# Designing a minibinder for an HTH marR-type domain-containing protein

The target is an HTH marR-type domain-containing protein from Bacteroidales.

Target sequence: MDGNQSEKVATLCRVRDLYRAIGEFADRFAARFGLTLDEGMLLCTLDRRGGQTSGELAAALGLLPSKTSKVIAAVEGRGLVARCVGQSDHRCMHFHLTQAGREALAAVKEADIGLPPALAAAVGLPGA

Starting binder sequence: PGEVGRTLDRLIEAMQNGDEEGAERLVEDNDRALAREPEEMREFKQMAAYVFSALFFIFLLVKASQ

Co-folded model of the target and the binder:
Amino acid sequence: MDGNQSEKVATLCRVRDLYRAIGEFADRFAARFGLTLDEGMLLCTLDRRGGQTSGELAAALGLLPSKTSKVIAAVEGRGLVARCVGQSDHRCMHFHLTQAGREALAAVKEADIGLPPALAAAVGLPGA
Amino acid sequence: PGEVGRTLDRLIEAMQNGDEEGAERLVEDNDRALAREPEEMREFKQMAAYVFSALFFIFLLVKASQ
Repeated sequence: MDGNQSEKVATLCRVRDLYRAIGEFADRFAARFGLTLDEGMLLCTLDRRGGQTSGELAAALGLLPSKTSKVIAAVEGRGLVARCVGQSDHRCMHFHLTQAGREALAAVKEADIGLPPALAAAVGLPGA
Repeated sequence: PGEVGRTLDRLIEAMQNGDEEGAERLVEDNDRALAREPEEMREFKQMAAYVFSALFFIFLLVKASQ
């Protein structure tokens, strides 16, 4: 097997394995907080980057636009995110965290959730 | 494929060293590169971008709990 082809296969396997482990964590996350992992990631992105358009959020999360719109609708419907907070411009296309959104994210950050072993290794958490 | 593997290596190294700023920069740079080529984007690169963003979020949660 060529070294280049072997590297490509190894990378595909690594990404796939991490994706599966993230799915396991997402189940734990949702059970604990009543938020999907994608919703938590969206809140965190807004907290760190400030207001973002739906396109910017899709890029930041690595999600298709249709999936991103569903995630936005879910958190917006729960009052965690809002458009153009404190603005009167009817053309505003930016999403921002509300106070409830900031509080929800803070609660997530304060919790201690067990990680699948592959994720613990990747993020530098010693042992399980 | 090779670019994804190199980014993954760098991201994991940054997280294992506790380098929050370095890890964040890697994710942001990857996001910008992906955004510049949305029409030519392969399904694998999209999944990799999601994995990188999710890993960084999980890293931040772990760091916040310490």

Every structure and binding outcome here comes from computation, and none has been measured.

## The edges of the interface

The first variant changes the binder's A to I at position 64, and predicted binding is essentially unchanged. Near the end of helix 3, either side chain rests against the target's K109. The larger one finds no new partner, and the binder's L61 loses its own contact with K109. The starting sequence remains the best design so far.

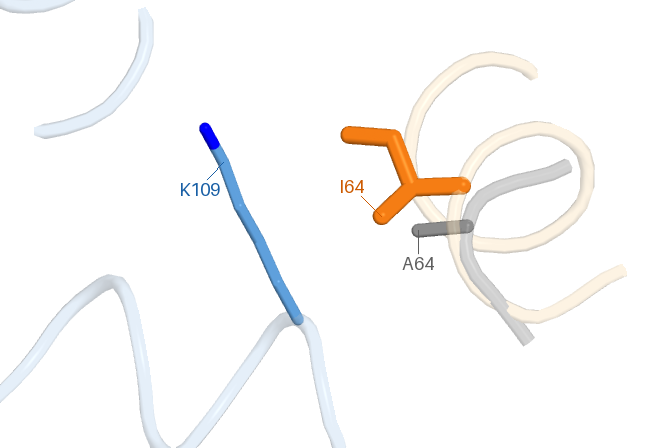
A to I at binder position 64 beside the target's K109, with the old side chain gray, the new one orange and target residues blue. Dashes in these pictures mark polar contacts in a single prediction; the discussion ignores those that don't recur across predictions.

The next variant combines L to Q at position 8 with L to Q at position 60, and ranks about level with the start. Q8, in helix 1, keeps the target's L18 but lets go of R14, while Q60 only grazes the target's R48, which leucine lay against. These leucine contacts seem dispensable here, but neither mutation is kept.

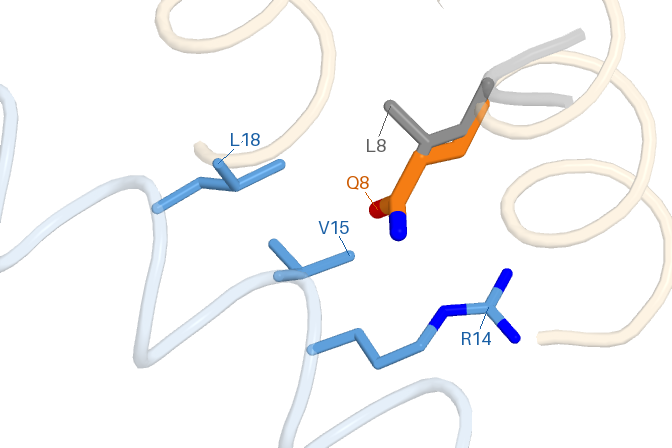
L to Q at position 8, with the target's R14, V15 and L18.

With E to H at position 28 and Q to M at position 46, predicted affinity holds steady. H28, in helix 2, makes fuller contact with the target's R49. M46 trades a hydrogen bond to the backbone of the target's G62 for packing against L63 and L64 in the same loop. Gains and losses may cancel, and the pair is set aside.

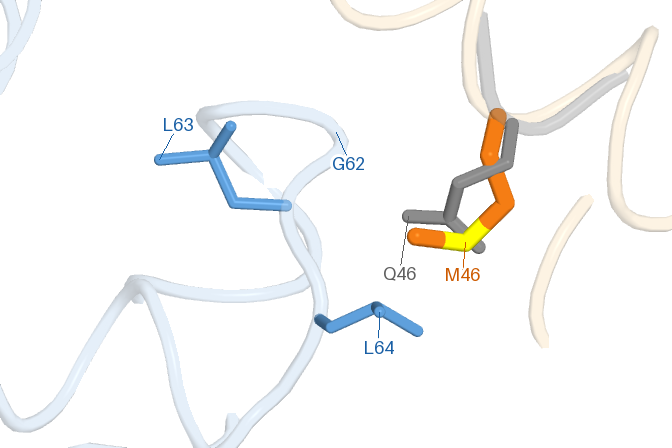
Q to M at position 46, with the target's G62, L63 and L64.

## Around the target's V15, L18 and Y19

Changing M to I at position 47 leaves predicted binding about the same. Methionine reaches both V15 and Y19 of the target, whereas the shorter, branched isoleucine reaches only Y19, suggesting that this V15 contact matters little. M47 stays.

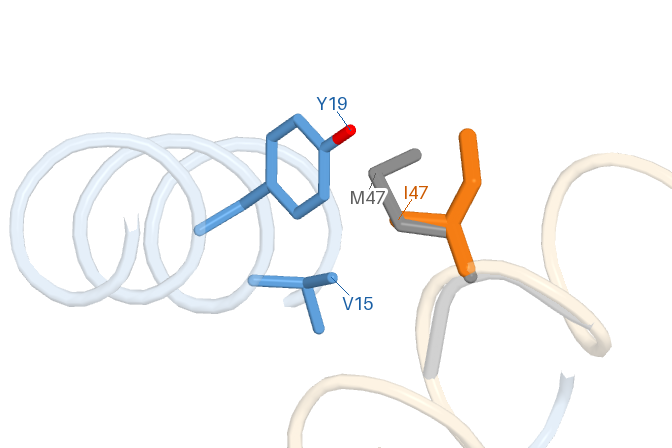
M to I at position 47, with the target's V15 and Y19.

V to L at position 51 also makes no real difference to the ranking. Valine touches the target's L18, Y19 and I22, and leucine swaps I22 for V15. Meanwhile the binder's F44 loses V15 and its L55 loses L18, so the packing looks redistributed more than extended. V51 is retained.

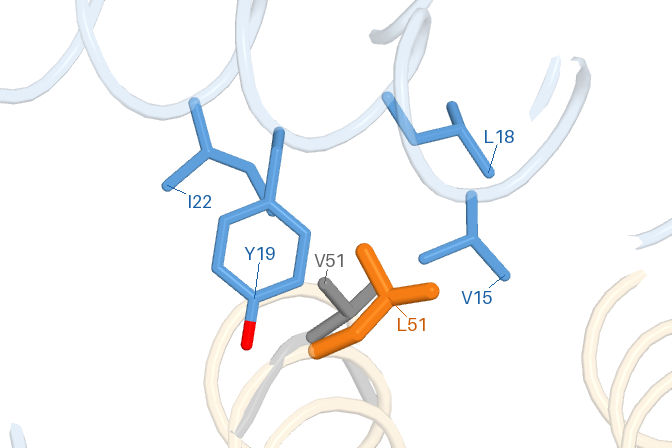
V to L at position 51, with the target's V15, L18, Y19 and I22.

A variant with L to F at position 8 and M to F at position 15 ranks alongside the start. Both rings keep the old partners on the target, R14 and L18 for position 8 and V123 for position 15. The binder's I58 gains V123, but its V51 and L55 lose L18. The extra bulk is tolerated here and is not adopted.

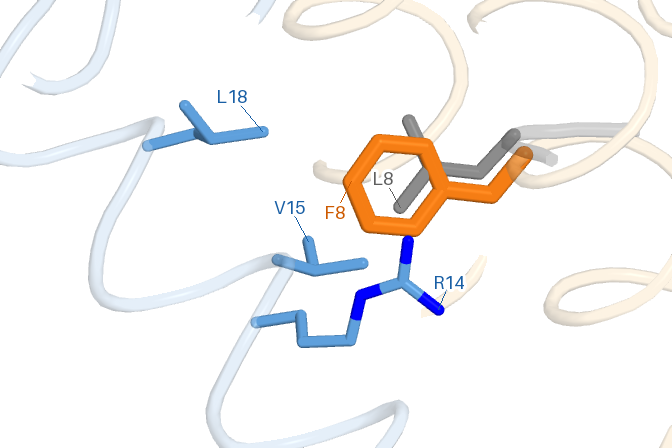
L to F at position 8, with the target's R14, V15 and L18.

## The two ends of the binder

For A to L at position 64, predicted affinity is little changed. Like isoleucine, leucine touches only the target's K109, and the binder's L61 again loses that contact. Extra nonpolar bulk appears to offer nothing here, so alanine stays.

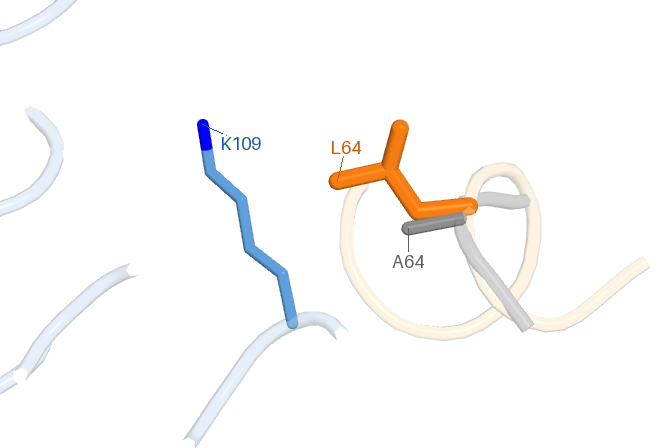
A to L at position 64, with the target's K109.

When F to T at position 44 accompanies S to Q at position 65, predicted binding is improved. T44 keeps the target's L12 but gives up V15. Serine at 65 only brushed the target's K109 and A111, whereas the longer glutamine hydrogen-bonds to the backbone of A111 and lies against D112. That bond could help fasten the end of helix 3, although the two effects cannot be separated. This variant becomes the best design so far.

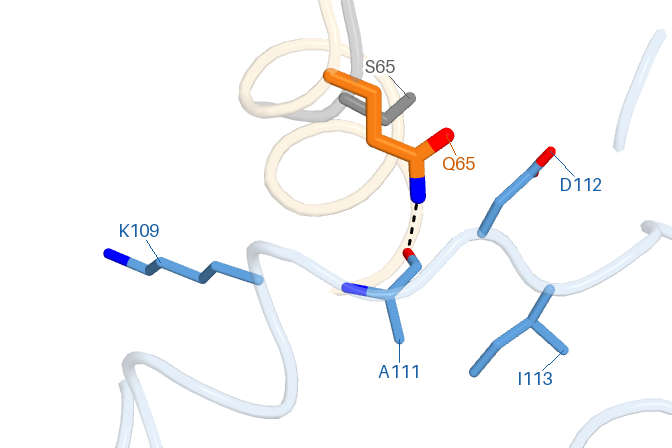
S to Q at position 65, with the target's K109, A111, D112 and I113.

Adding P to M at position 1 and S to A at position 53 makes predicted affinity rise. Proline had little contact with the target's K8, while flexible methionine settles against both K8 and L12. A53 cannot make serine's hydrogen bond to the backbone of the target's A60, but alanine generally favors a helix. The binder's R6 also gains a salt bridge to the target's E7, as its D31 loses one to R49. Either mutation could be responsible, and both are carried forward.

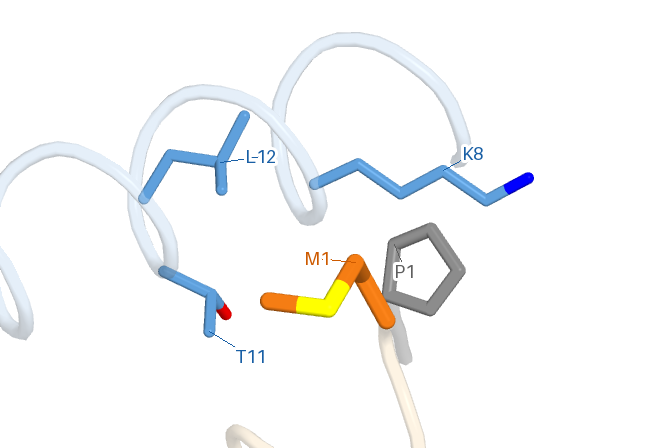
P to M at position 1, with the target's K8, T11 and L12.

## The nonpolar center and its borders

E to Q at position 20, together with A to I at position 54, ranks far lower than the best design so far. Neutral Q20 loses the salt bridge to the target's R48. I54 adds the target's L37 to alanine's partners, I22 and M41, but the binder's M47 comes away from V15 and Y19. Lost charge pairing, crowding under helix 3, or both may explain the drop. Neither mutation is kept.

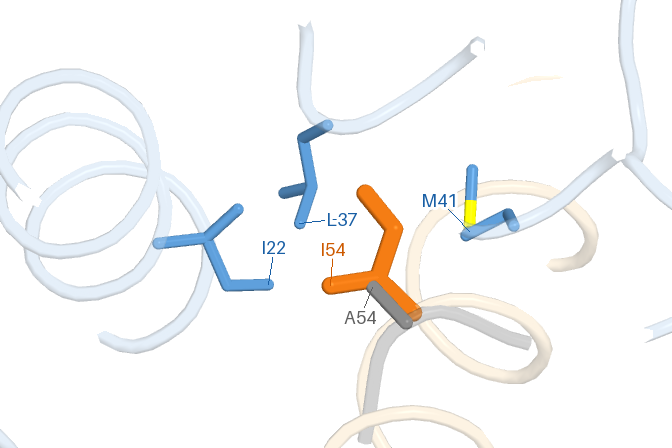
A to I at position 54, with the target's I22, L37 and M41.

L to F at position 8 and M to F at position 15 now return on the updated design, and predicted affinity falls sharply. The rings again keep their partners, while the binder's V51 loses the target's L18 and the salt bridge from binder R6 to target E7 disappears. These contacts do not fully explain so large a loss. The pair is discarded, and shows that mutations tolerated in one sequence can be costly in a close relative.

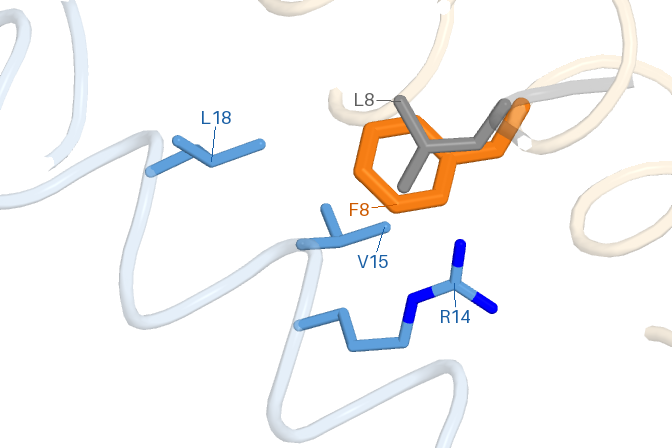
L to F at position 8 in the updated design, with the target's R14, V15 and L18.

With G to S at position 5 and I to L at position 58, predicted binding is greatly reduced. S5 makes firmer contact with the target's T11, and L58 adds L119 to isoleucine's partners, F25 and L115. Elsewhere the binder's R6 loses E7 and its L55 loses L18. The contacts offer no clear cause, but touching more residues need not mean fitting better. G5 and I58 remain.

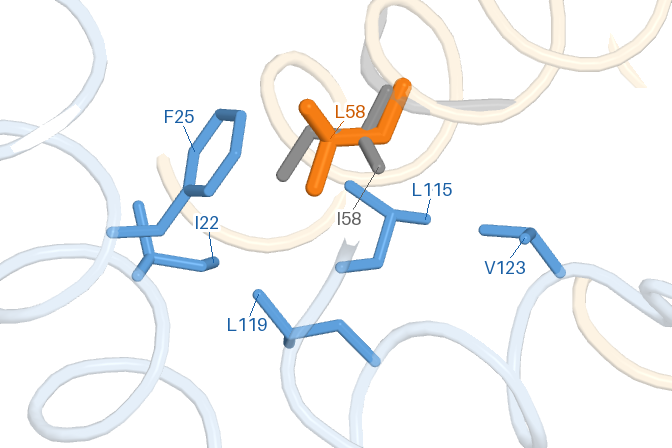
I to L at position 58, with the target's I22, F25, L115, L119 and V123.

The variant carrying L to M at position 61 and V to Y at position 62 ranks lower. M61 keeps the target's F25 and V108 and exchanges K109 for F29. Y62 keeps L125, trades V123 for L115 and hydrogen-bonds to the backbone of the target's I113. The new bond apparently does not make up for the altered packing, and both mutations are dropped.

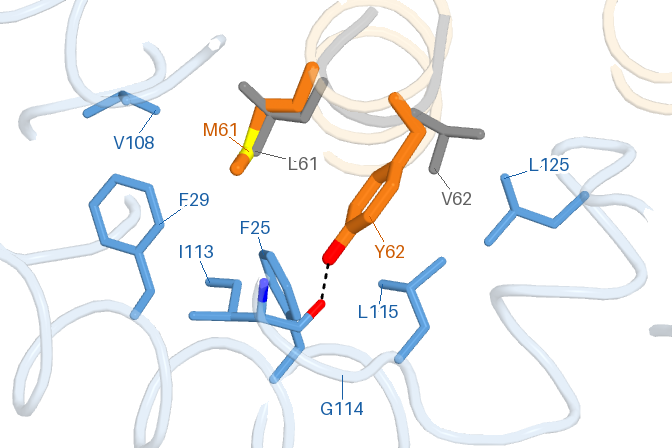
L to M at position 61 and V to Y at position 62, with target residues including F25, F29, V108, I113, L115 and L125.

Predicted affinity falls steeply with E to T at position 28 and L to R at position 55. Position 28 only skims the target's R49 before and after. R55 abandons leucine's contact with the target's L18 and hydrogen-bonds to the backbone of V123 and G124, while the binder's I12 and M15 lose A122 and V123. A charged group among nonpolar side chains plausibly disrupts the packing of helix 1, though it is not tested alone. The pair is rejected.

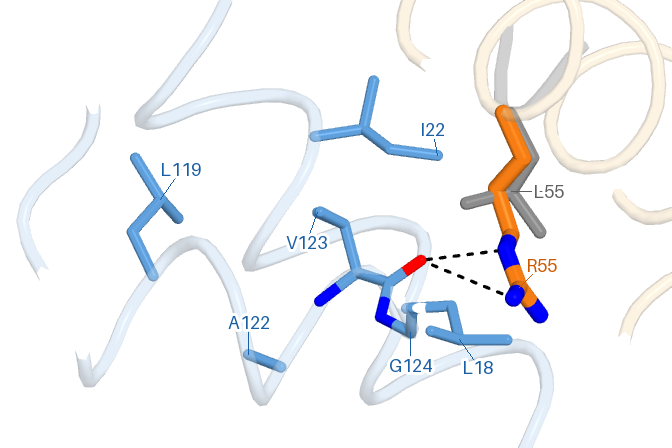
L to R at position 55, with the target's L18, I22, L119, A122, V123 and G124.

Combining V to M at position 51 with F to M at position 57 reduces predicted binding substantially. M51 keeps all of valine's partners. F57 spans the target's F29, L37, G40, M41 and C44, and methionine loses L37. The binder's M1 and V4 also come away from K8 and T11. A rigid ring may fill this pocket better than a flexible chain, but M51 could share the blame. V51 and F57 stay.

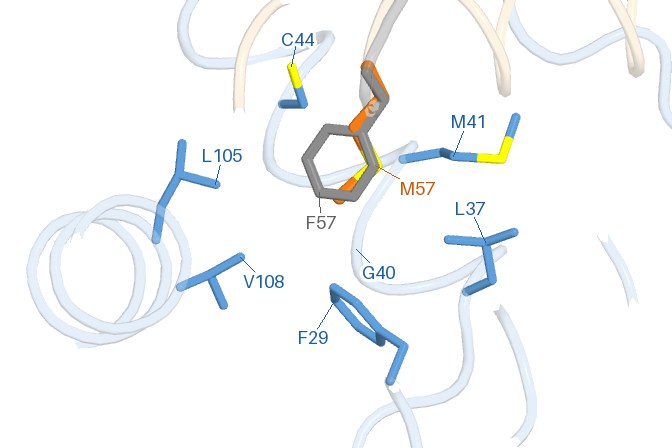
F to M at position 57, with target residues including F29, L37, G40, M41 and C44.

## Beside the target's T11, R48 and R49

On its own, V to M at position 4 ranks lower. Both side chains pack against the target's T11, so the contacts do not explain the difference. Compact valine may simply suit the spot better, and it is retained.

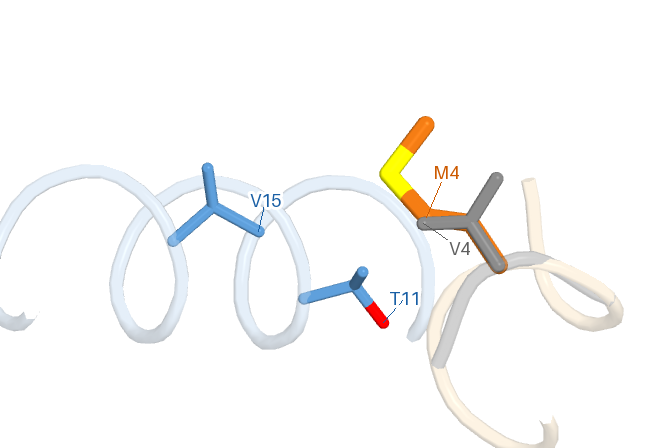
V to M at position 4, with the target's T11 and V15.

F to Y at position 56 improves predicted binding. Phenylalanine lies against the target's R48, and tyrosine forms a hydrogen bond with it. The binder's M15 also gains the target's A122, and its A53 gains L61. This mutation comes alone, so the gain belongs to it, probably because the added hydroxyl gives arginine a polar partner. It joins the best design so far.

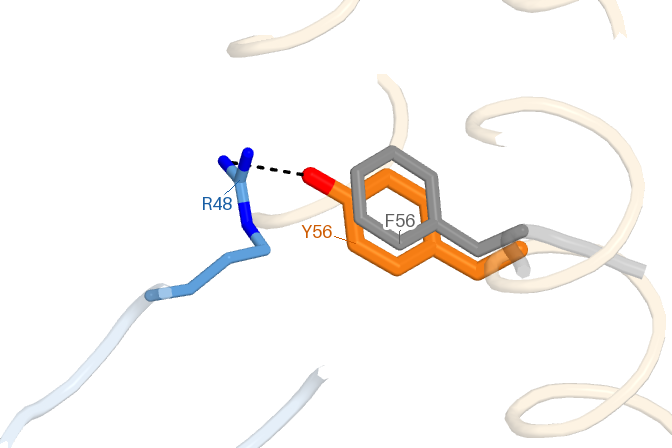
F to Y at position 56, with the target's R48.

Introducing G to S at position 2 and V to K at position 27 gives a variant that ranks much lower. Glycine lightly touched the target's E7 and K8, while serine has no lasting contact. V27 had no steady partner, and K27 hydrogen-bonds to the backbone of the target's A60 but brings a positive charge close to R49. Repulsion is a plausible cause, though S2 may contribute. Neither is kept.

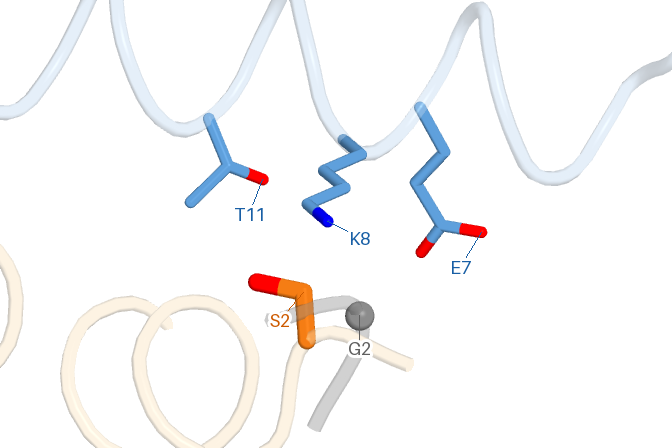
G to S at position 2, with the target's E7, K8 and T11.

## The whole interface

The best design overall is the variant that introduced Y56, which also carries M1, T44, A53 and Q65. It ranks far higher than the start, and its interface is predicted with confidence.

Final binder sequence: MGEVGRTLDRLIEAMQNGDEEGAERLVEDNDRALAREPEEMRETKQMAAYVFAALYFIFLLVKAQQ

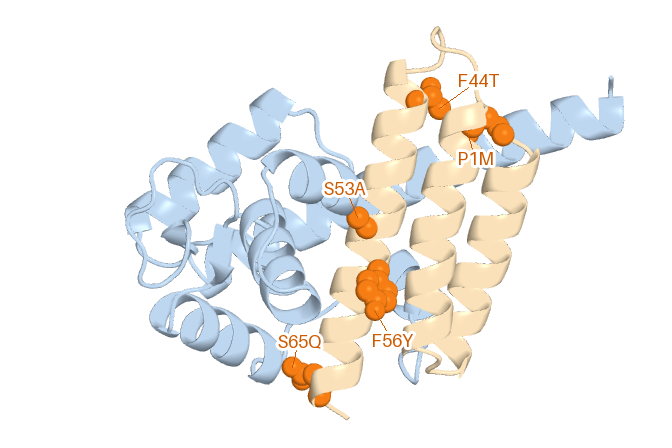
The final complex, with the target pale blue, the binder pale orange and side chains that differ from the start as orange spheres.

The predictions favor a closely fitted nonpolar face on helix 3. The binder's V51, A54 and L55 cover the target's patch around L18 and I22, aromatic F57 occupies the pocket between F29 and C44, and I58 and L61 meet F25. Y50, never varied, packs against the target's Y19 and M41 and hydrogen-bonds to D38. Helix 1 adds nonpolar contacts through M1, V4, L8, I12 and M15.

Around that face, the predictions favor acidic or hydrogen-bonding partners for the target's arginines: D9 for R14, E20, E24 and Y56 for R48, and E28 for R49. At the end of helix 3, Q65 reaches the backbone of the target's A111.

The predictions disfavor methionine at binder position 4, and give no reward for extra bulk at 64. More tentatively, because these mutations came in pairs, they argue against a positive charge at 27 or 55, losing the acid at 20 or the ring at 57, enlarging 54, reshaping 58, 61 and 62, and placing rings at both 8 and 15.